# An antibody Fv against TFB5

The binder covered a largely helical surface of general transcription and DNA repair factor IIH subunit TFB5, from Didymosphaeriaceae. Aliphatic side chains ran along this surface among lysines and other polar residues, with a strand and a short loop at one edge. All structures and outcomes here were computed, and experiments might show different effects on binding.

Target sequence: MVKAVPGVLVKCDPSIKALILNLDKEFGNQYVIEDLGDEEHLLVKNDRIQELKRRVQEEISKRIETKLDEDE

Starting design: VH: DVKLVESGGGLVKLGGSLKLSCAASGFTFSDHSMSWVRQTPEKRLELVATILSVEDITYHPDTMKGRFTISRDNAKNTLYLQMSSLKSEDTALYYCARAQSGQQSALDYWGQGTTLTVSS VL: DVVMTQTPLSLPVSLGDPASISCRSSQSLLHSNGNTQLHWYLQKPGQSPKLLIYKVSNRASGVPDKFSGSGSGTDFTLKISRVEAEDQGVYFCSQGYLLNITFGGGTKLEIK

Here is the predicted structure of the unmutated complex.
């Protein structure tokens, strides 16, 4: 039997979901247990959620700052 | 019925600190991103902070950074705003607002607000 | 931040007439996934804001079909087909990007 991995359900819009999935891919698929096939949910490994939160926080801040610096 | 009840506002001196609370009921709190939005005396609306449905993924506009911290306790259905280094321009009515499920910026329910007045 | 500019600032309207409110953003709100996070709120006198329209053109729950939203890129419009007394208040647009939200300055609609 495959051992269950503890997970945390994250609910967010498609743009934040895509951001998380891209980070997961960039870092060797170490965060996401399952993309639930909808546009609003991800299941994230419980023991990785704190590191993911930090990376997501950094990336969100960076993207918001970069958009504000764009030329007209 | 959805309810958002803000509390903790009041009169505070320049440079002071205050913590706001928002008690949520009538919905699954952990399904929703939450925001603090303030309305200035001039009636302008300004985002103070946003937090995702999970704890610790947050955003504060630059004018709030380092002074204000949004947090939530999903077990207690409560949203918080810790404020410090208060300035006169922080005088406003502070709303607790809920985003639509699966959204972050469409705020579909707002509390009645709690007033912060910063005096010299 | 993305600046949201509303016009007009004040909109006196005769009972039963249509009304139109404009919202312009300082940057395009077009996202690569086609989702434009442009929303409209009504704040009636003495009340908290209430969501009317989300993502440009979707009416929020309980909002009558006399309210419609349209636009793309930087130009967005809220229309009210027949203004009634209960439609008075201040209308705000907003935009969202990730966790950030910025609001327009508001348009006060009054029956003249």
């Amino acid at each position: 039997m495959v051992k269950a991995v503890p997970g945390v359900l994250v609910k967010c819009d498609p743009s934040i979901k895509a951001l998380i999935l891209n980070l997961d891919k960039e870092f060797g698929n170490q965060y996401v247990i399952e993309d639930l096939g909808d546009e609003e949910h991800l299941l994230v490994k419980n023991d990785r959620i704190q590191e993911l939160k930090r990376r997501v926080q950094e990336e969100i801040s960076k993207r918001i700052e970069t958009k504000l610096d764009e030329d007209e | 019925d959805v309810k958002l009840v803000e509390s903790g506002g009041g009169l505070v001196k320049l440079g002071g600190s205050l913590k706001l609370s928002c008690a949520a009921s009538g919905f699954t709190f952990s399904d929703h991103s939450m925001s603090w939005v303030r309305q200035t005396p001039e009636k302008r609306l300004e985002l103070v902070a946003t937090i995702l449905s999970v704890e610790d993924i947050t955003y504060h506009p630059d004018t709030m950074k380092g002074r204000f911290t949004i947090s939530r306790d999903n077990a207690k259905n409560t949203l918080y705003l810790q404020m410090s280094s208060l300035k006169s321009e922080d005088t406003a009515l502070y709303y607790c607002a809920r985003a639509q499920s699966g959204q972050q910026s469409a705020l579909d329910y707002w509390g009645q607000g709690t007033t912060l007045t910063v005096s010299s | 931040d993305v600046v949201m500019t509303q016009t007009p600032l004040s909109l006196p309207v005769s009972l039963g007439d249509p009304a139109s409110i404009s919202c312009r953003s300082s940057q395009s709100l077009l996202h690569s996934n086609g989702n434009t996070q442009l929303h409209w709120y009504l704040q009636k006198p003495g009340q908290s804001p209430k969501l009317l329209i989300y993502k440009v053109s979707n009416r929020a729950s309980g909002v009558p079909d006399k309210f419609s939203g349209s636009g793309s890129g930087t130009d967005f419009t809220l229309k009210i087909s027949r203004v009634e007394a209960e439609d008075q208040g201040v209308y705000f647009c907003s935009q969202g990007y990730l966790l950030n939200i910025t609001f327009g300055g508001g348009t006060k609609l009054e029956i003249k």

Numbering runs sequentially along each chain. Binder residues are marked heavy or light, and each step was compared with the template, the best design up to that point.

## Step 1: heavy D56I

Heavy D56I was predicted to impair binding. The CDR-H2 aspartate had formed a salt bridge with target K53, which isoleucine cannot do. The variant could not be docked reliably, so the lost charge pair is a likely but unconfirmed cause.

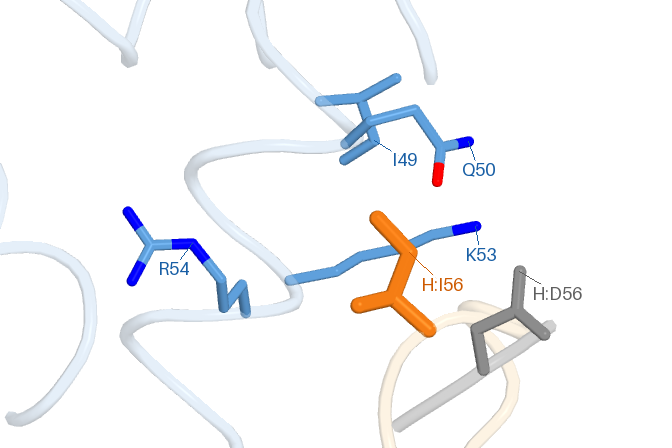
Heavy D56I overlaid on the template pose near target I49, Q50, K53 and R54, with the old side chain gray, the new one orange and target residues blue. These views use one predicted model apiece and draw its polar contacts as dashes; the text counts only contacts that most of the models share.

## Step 2: heavy D31H/I57K

Heavy D31H/I57K came out behind in the prediction. In CDR-H1, heavy D31 had rested against target K11, while heavy I57 in CDR-H2 had lain against target K53 and V56. Removing an acid near one lysine and adding a positive charge near another may both have been unfavorable, but the variant's placement was too uncertain to tell.

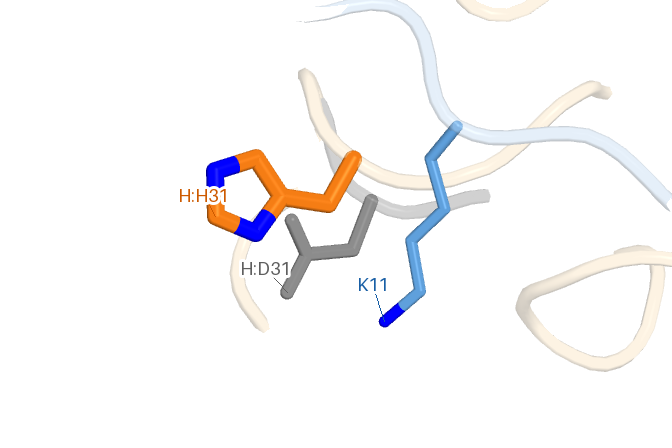
Heavy D31H overlaid on the template pose beside target K11.

## Step 3: heavy Y59S

With heavy Y59S, the modelled interface deteriorated. The CDR-H2 tyrosine had leaned on target I64, and no dependable pose emerged with serine. A small polar side chain would probably leave that hydrophobic helix residue less well covered.

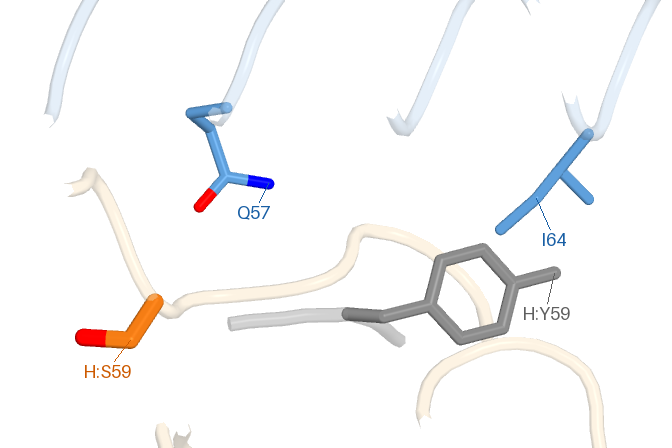
Heavy Y59S overlaid on the template pose near target Q57 and I64.

## Step 4: heavy Y59M/Q103G

Heavy Y59M/Q103G also fell behind in the prediction, again without a clear binding mode. Methionine offered hydrophobic bulk for target I64 but lacked the flat ring. Heavy Q103 in CDR-H3 had only grazed target D13, although glycine could have loosened the loop. Either edit might have been responsible.

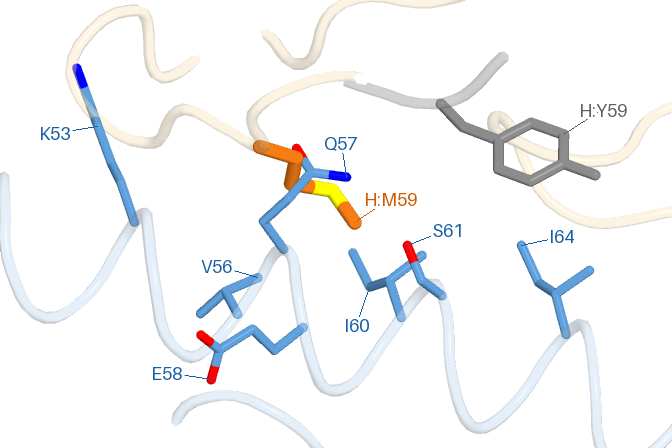
Heavy Y59M overlaid on the template pose near target K53, Q57, I60 and I64.

## Step 5: light H31Q

Light H31Q was predicted to improve binding and became the template. The CDR-L1 histidine had made no consistent contact, whereas glutamine just reached target S15. Light L98 in CDR-L3 also picked up target L19. A small shift in seating may have helped, but such modest changes did not fully explain the gain.

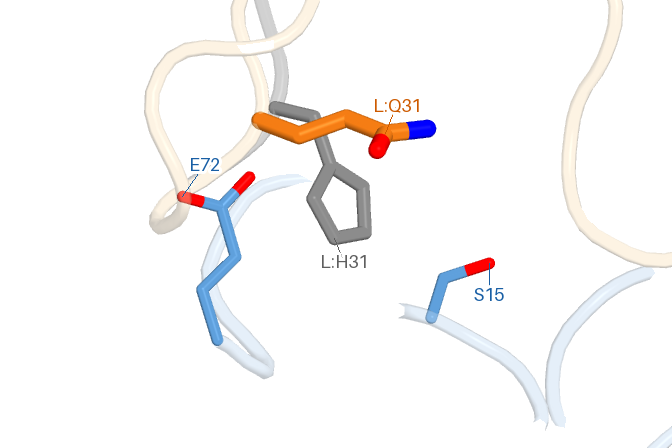
Light H31Q with target S15 and E72.

## Step 6: heavy L52P/Y59W and light Y97F

Heavy L52P/Y59W with light Y97F came out far behind in the prediction. Heavy L52 had brushed target I16, heavy Y59 had met target I64, and light Y97 had lain against target R63 and I64. Proline may have distorted CDR-H2, or tryptophan may have been too large, but the variant gave no trustworthy pose in which to check.

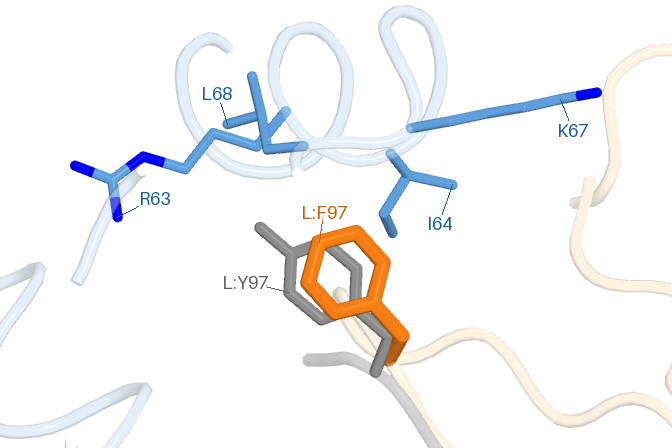
Light Y97F overlaid on the template pose near target R63, I64, K67 and L68.

## Step 7: heavy S53N/V54F/Q104L

The modelled interface improved with heavy S53N/V54F/Q104L, and all three edits were carried forward. Asparagine preserved the serine's hydrogen bond to the backbone of target K11. Where valine had touched target V10 and K53, phenylalanine touched target V10 and I20, suggesting a better fit to the hydrophobic patch between strand and helix.

In CDR-H3, leucine kept the glutamine's contacts with target D13 and I16, though not C12, and offered the isoleucine a nonpolar partner. Heavy D31 gained a salt bridge with target K11, while light L98 lost target L19. No single edit could be credited.

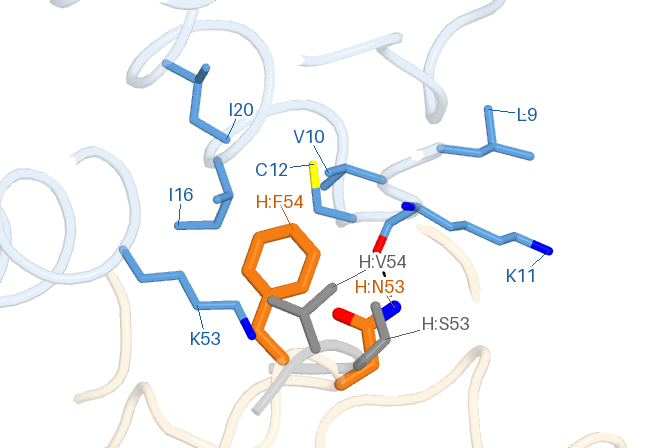
Heavy V54F and S53N with target V10, K11, I16, I20 and K53.

## Step 8: heavy I57H/S101K/Q103N

Heavy I57H/S101K/Q103N was predicted to weaken binding. Histidine kept the isoleucine's contact with target V56 and hydrogen-bonded to the backbone of target K53 and Q57. In CDR-H3, lysine turned a faint contact with target E40 into a salt bridge, while asparagine lost the light touch on target D13.

Heavy F54 gained target I16 and V56, but heavy N53 lost its bond to target K11, light N100 left target I64, and heavy D31 came close to the like-charged target E40. These costs apparently outweighed the new contacts.

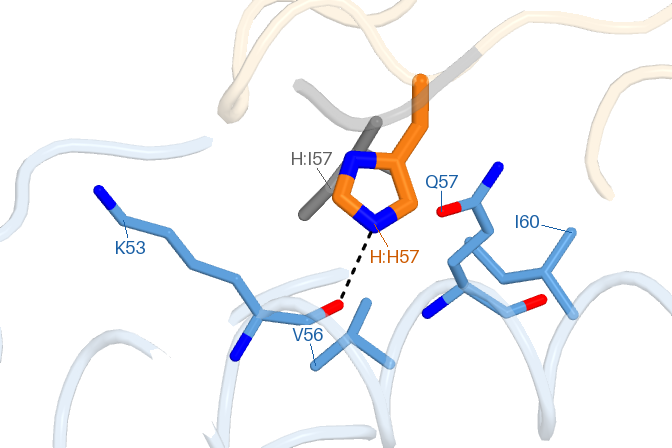
Heavy I57H with target K53, V56, Q57 and I60.

## Step 9: heavy I57M and light L98M

The modelled interface deteriorated sharply with heavy I57M and light L98M. Both methionines retained their predecessors' partners: target K53 and V56 for the heavy residue, which added Q57, and target I60, R63 and I64 for the light one. Heavy F54 gained target K53, but heavy L52 lost target I16 and heavy T58 lost its backbone hydrogen bond to target Q57. The flexible methionines may have fitted less snugly, though the contacts hardly accounted for so large a drop.

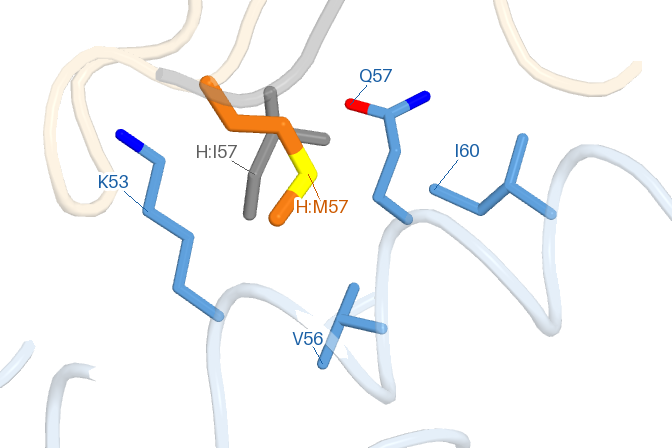
Heavy I57M with target K53, V56, Q57 and I60.

## Step 10: heavy G102V/Q103E/L104V

Heavy G102V/Q103E/L104V was predicted to impair binding greatly, and its position on the target was unresolved. Heavy G102 had skimmed target D13, P14 and E40, heavy Q103 had grazed target D13, and heavy L104 had rested on target D13 and I16. Branched valines could have strained CDR-H3, and glutamate brought a negative charge toward an already acidic region.

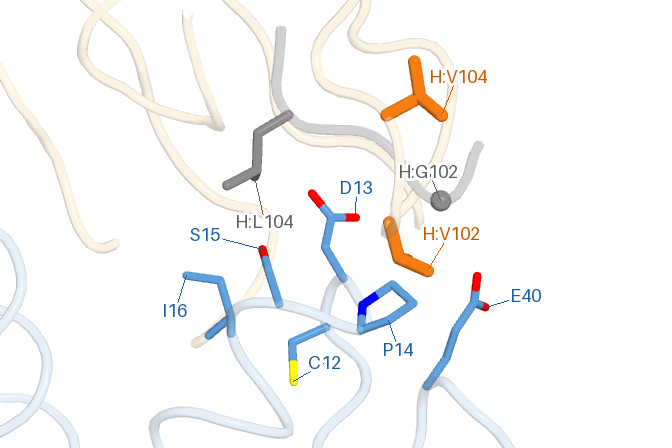
Heavy G102V and L104V overlaid on the template pose near target D13, P14, I16 and E40.

## Step 11: light L99V/N100S

Light L99V/N100S came out ahead in the prediction and became the template. The smaller CDR-L3 residues made only light contact with target I60 and I64, where the old ones had sat firmly, and light L98 lost target I64. Meanwhile, heavy F54 gained target V56, and the backbones of heavy Q103 and L104 formed hydrogen bonds to target D13. Trimming the light loop may have let the heavy chain settle more favorably.

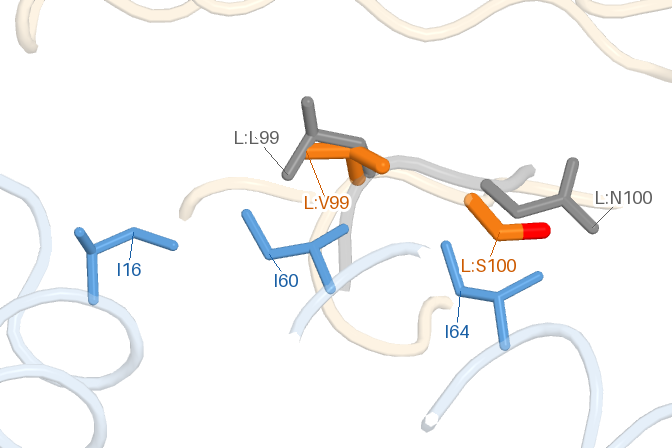
Light L99V and N100S with target I16, I60 and I64.

## Step 12: heavy G102S and light L30K

Heavy G102S with light L30K was predicted to impair binding. The glycine backbone had hydrogen-bonded to target E40, whereas serine merely brushed target P14, and heavy Q103 lost its bond to target D13. Neither residue at light position 30 engaged the target consistently, making the glycine's replacement the likelier cause.

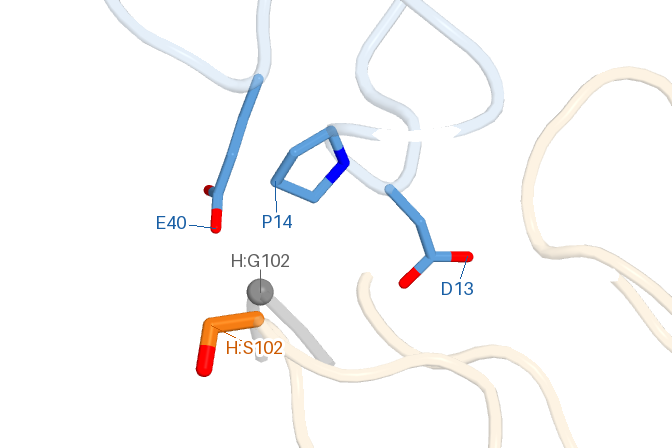
Heavy G102S with target D13, P14 and E40.

## Step 13: heavy G102S and light Q31H/Y97F

Heavy G102S with light Q31H/Y97F trailed the template in the prediction. Phenylalanine kept the tyrosine's contacts with target R63, I64 and K67, and light position 31 had no stable contact before or after. As in step 12, the bonds from heavy G102 to target E40 and from heavy Q103 to target D13 disappeared. The repetition suggested that the loop needed glycine's conformational freedom, although undoing light H31Q may also have mattered.

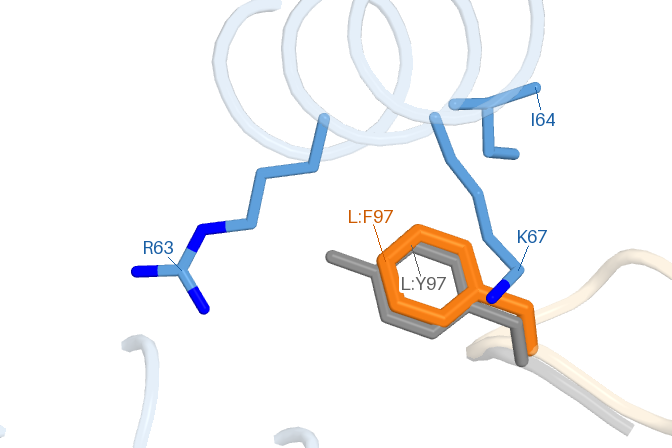
Light Y97F with target R63, I64 and K67.

## Step 14: heavy F54D

Heavy F54D came out far behind in the prediction and could not be placed with any certainty. The ring had nestled among target V10, I20, L52 and V56. Aspartate would fill less of that space and bury a charge among nonpolar side chains, which plausibly explains why valine and phenylalanine were both better accommodated.

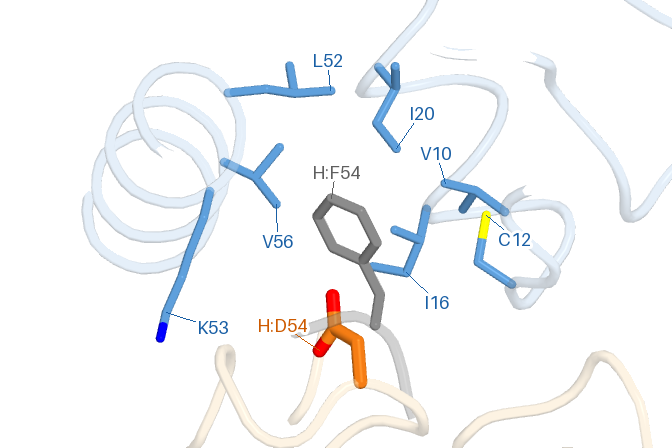
Heavy F54D overlaid on the template pose among target V10, I20, L52 and V56.

## Step 15: heavy L104I

With heavy L104I, the modelled interface deteriorated greatly. Isoleucine still touched target D13 and I16, but the backbone hydrogen bonds from heavy positions 103 and 104 to target D13 were lost. New contacts from heavy F54 to target I49, heavy S101 to target K11 and light V99 to target I60 did not compensate. Branching next to the backbone may have altered the loop, an idea consistent with valine in step 10 and with the tolerance of glutamine and leucine.

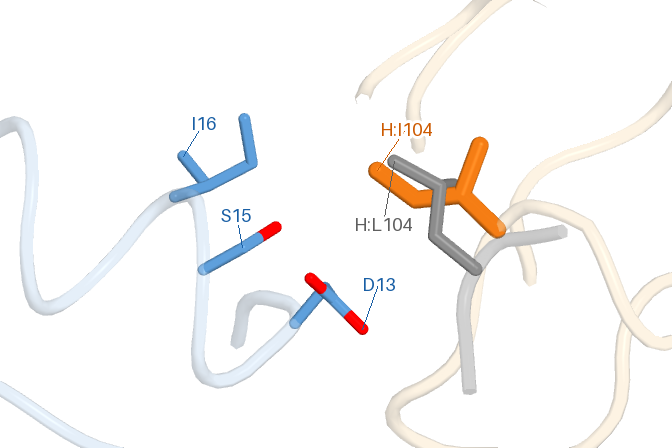
Heavy L104I with target D13, S15 and I16.

## The resulting design

The step 11 design was the best overall, combining heavy S53N/V54F/Q104L with light H31Q/L99V/N100S. It came out far ahead of the start in the prediction, and its interface was modelled with confidence.

Final design: VH: DVKLVESGGGLVKLGGSLKLSCAASGFTFSDHSMSWVRQTPEKRLELVATILNFEDITYHPDTMKGRFTISRDNAKNTLYLQMSSLKSEDTALYYCARAQSGQLSALDYWGQGTTLTVSS VL: DVVMTQTPLSLPVSLGDPASISCRSSQSLLQSNGNTQLHWYLQKPGQSPKLLIYKVSNRASGVPDKFSGSGSGTDFTLKISRVEAEDQGVYFCSQGYLVSITFGGGTKLEIK

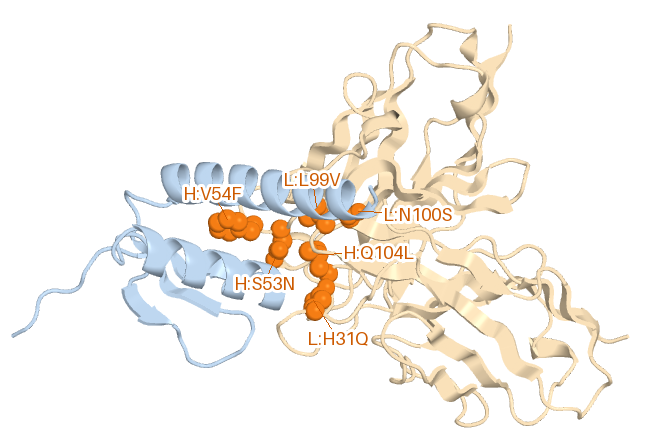
The final complex, with the target pale blue, the binder pale orange and the side chains changed from the start as orange spheres.

## What the predictions favor on this target

The predictions favored a hydrophobic residue, with phenylalanine the best of those tried, at heavy position 54 against target V10, I20, L52 and V56. Beside it, heavy N53 bonded to the backbone of target K11, and heavy D31 paired with that lysine's charge. Heavy D56 was better kept than replaced by isoleucine, although its salt bridge to target K53 was not evident in the final model, where heavy E55 contacted that residue.

Around target D13 and E40, backbone geometry appeared decisive. Glycine at heavy position 102 and leucine at heavy position 104 suited the CDR-H3 hydrogen bonds, with the leucine also covering target I16.

Along the long target helix, the favored design kept heavy I57 against target V56, heavy Y59 against target I64, and light Y97 and L98 across target I60 to K67. Smaller residues at light positions 99 and 100 helped as a pair, and glutamine was preferred to histidine at light position 31.

The clearest things to avoid were aspartate at heavy position 54, branching next to the backbone at heavy position 104, and serine in place of heavy Y59. Replacements of heavy G102 and I57 were also disfavored, though only tested alongside other edits. Added contacts did not improve predicted binding when established backbone hydrogen bonds were lost with them.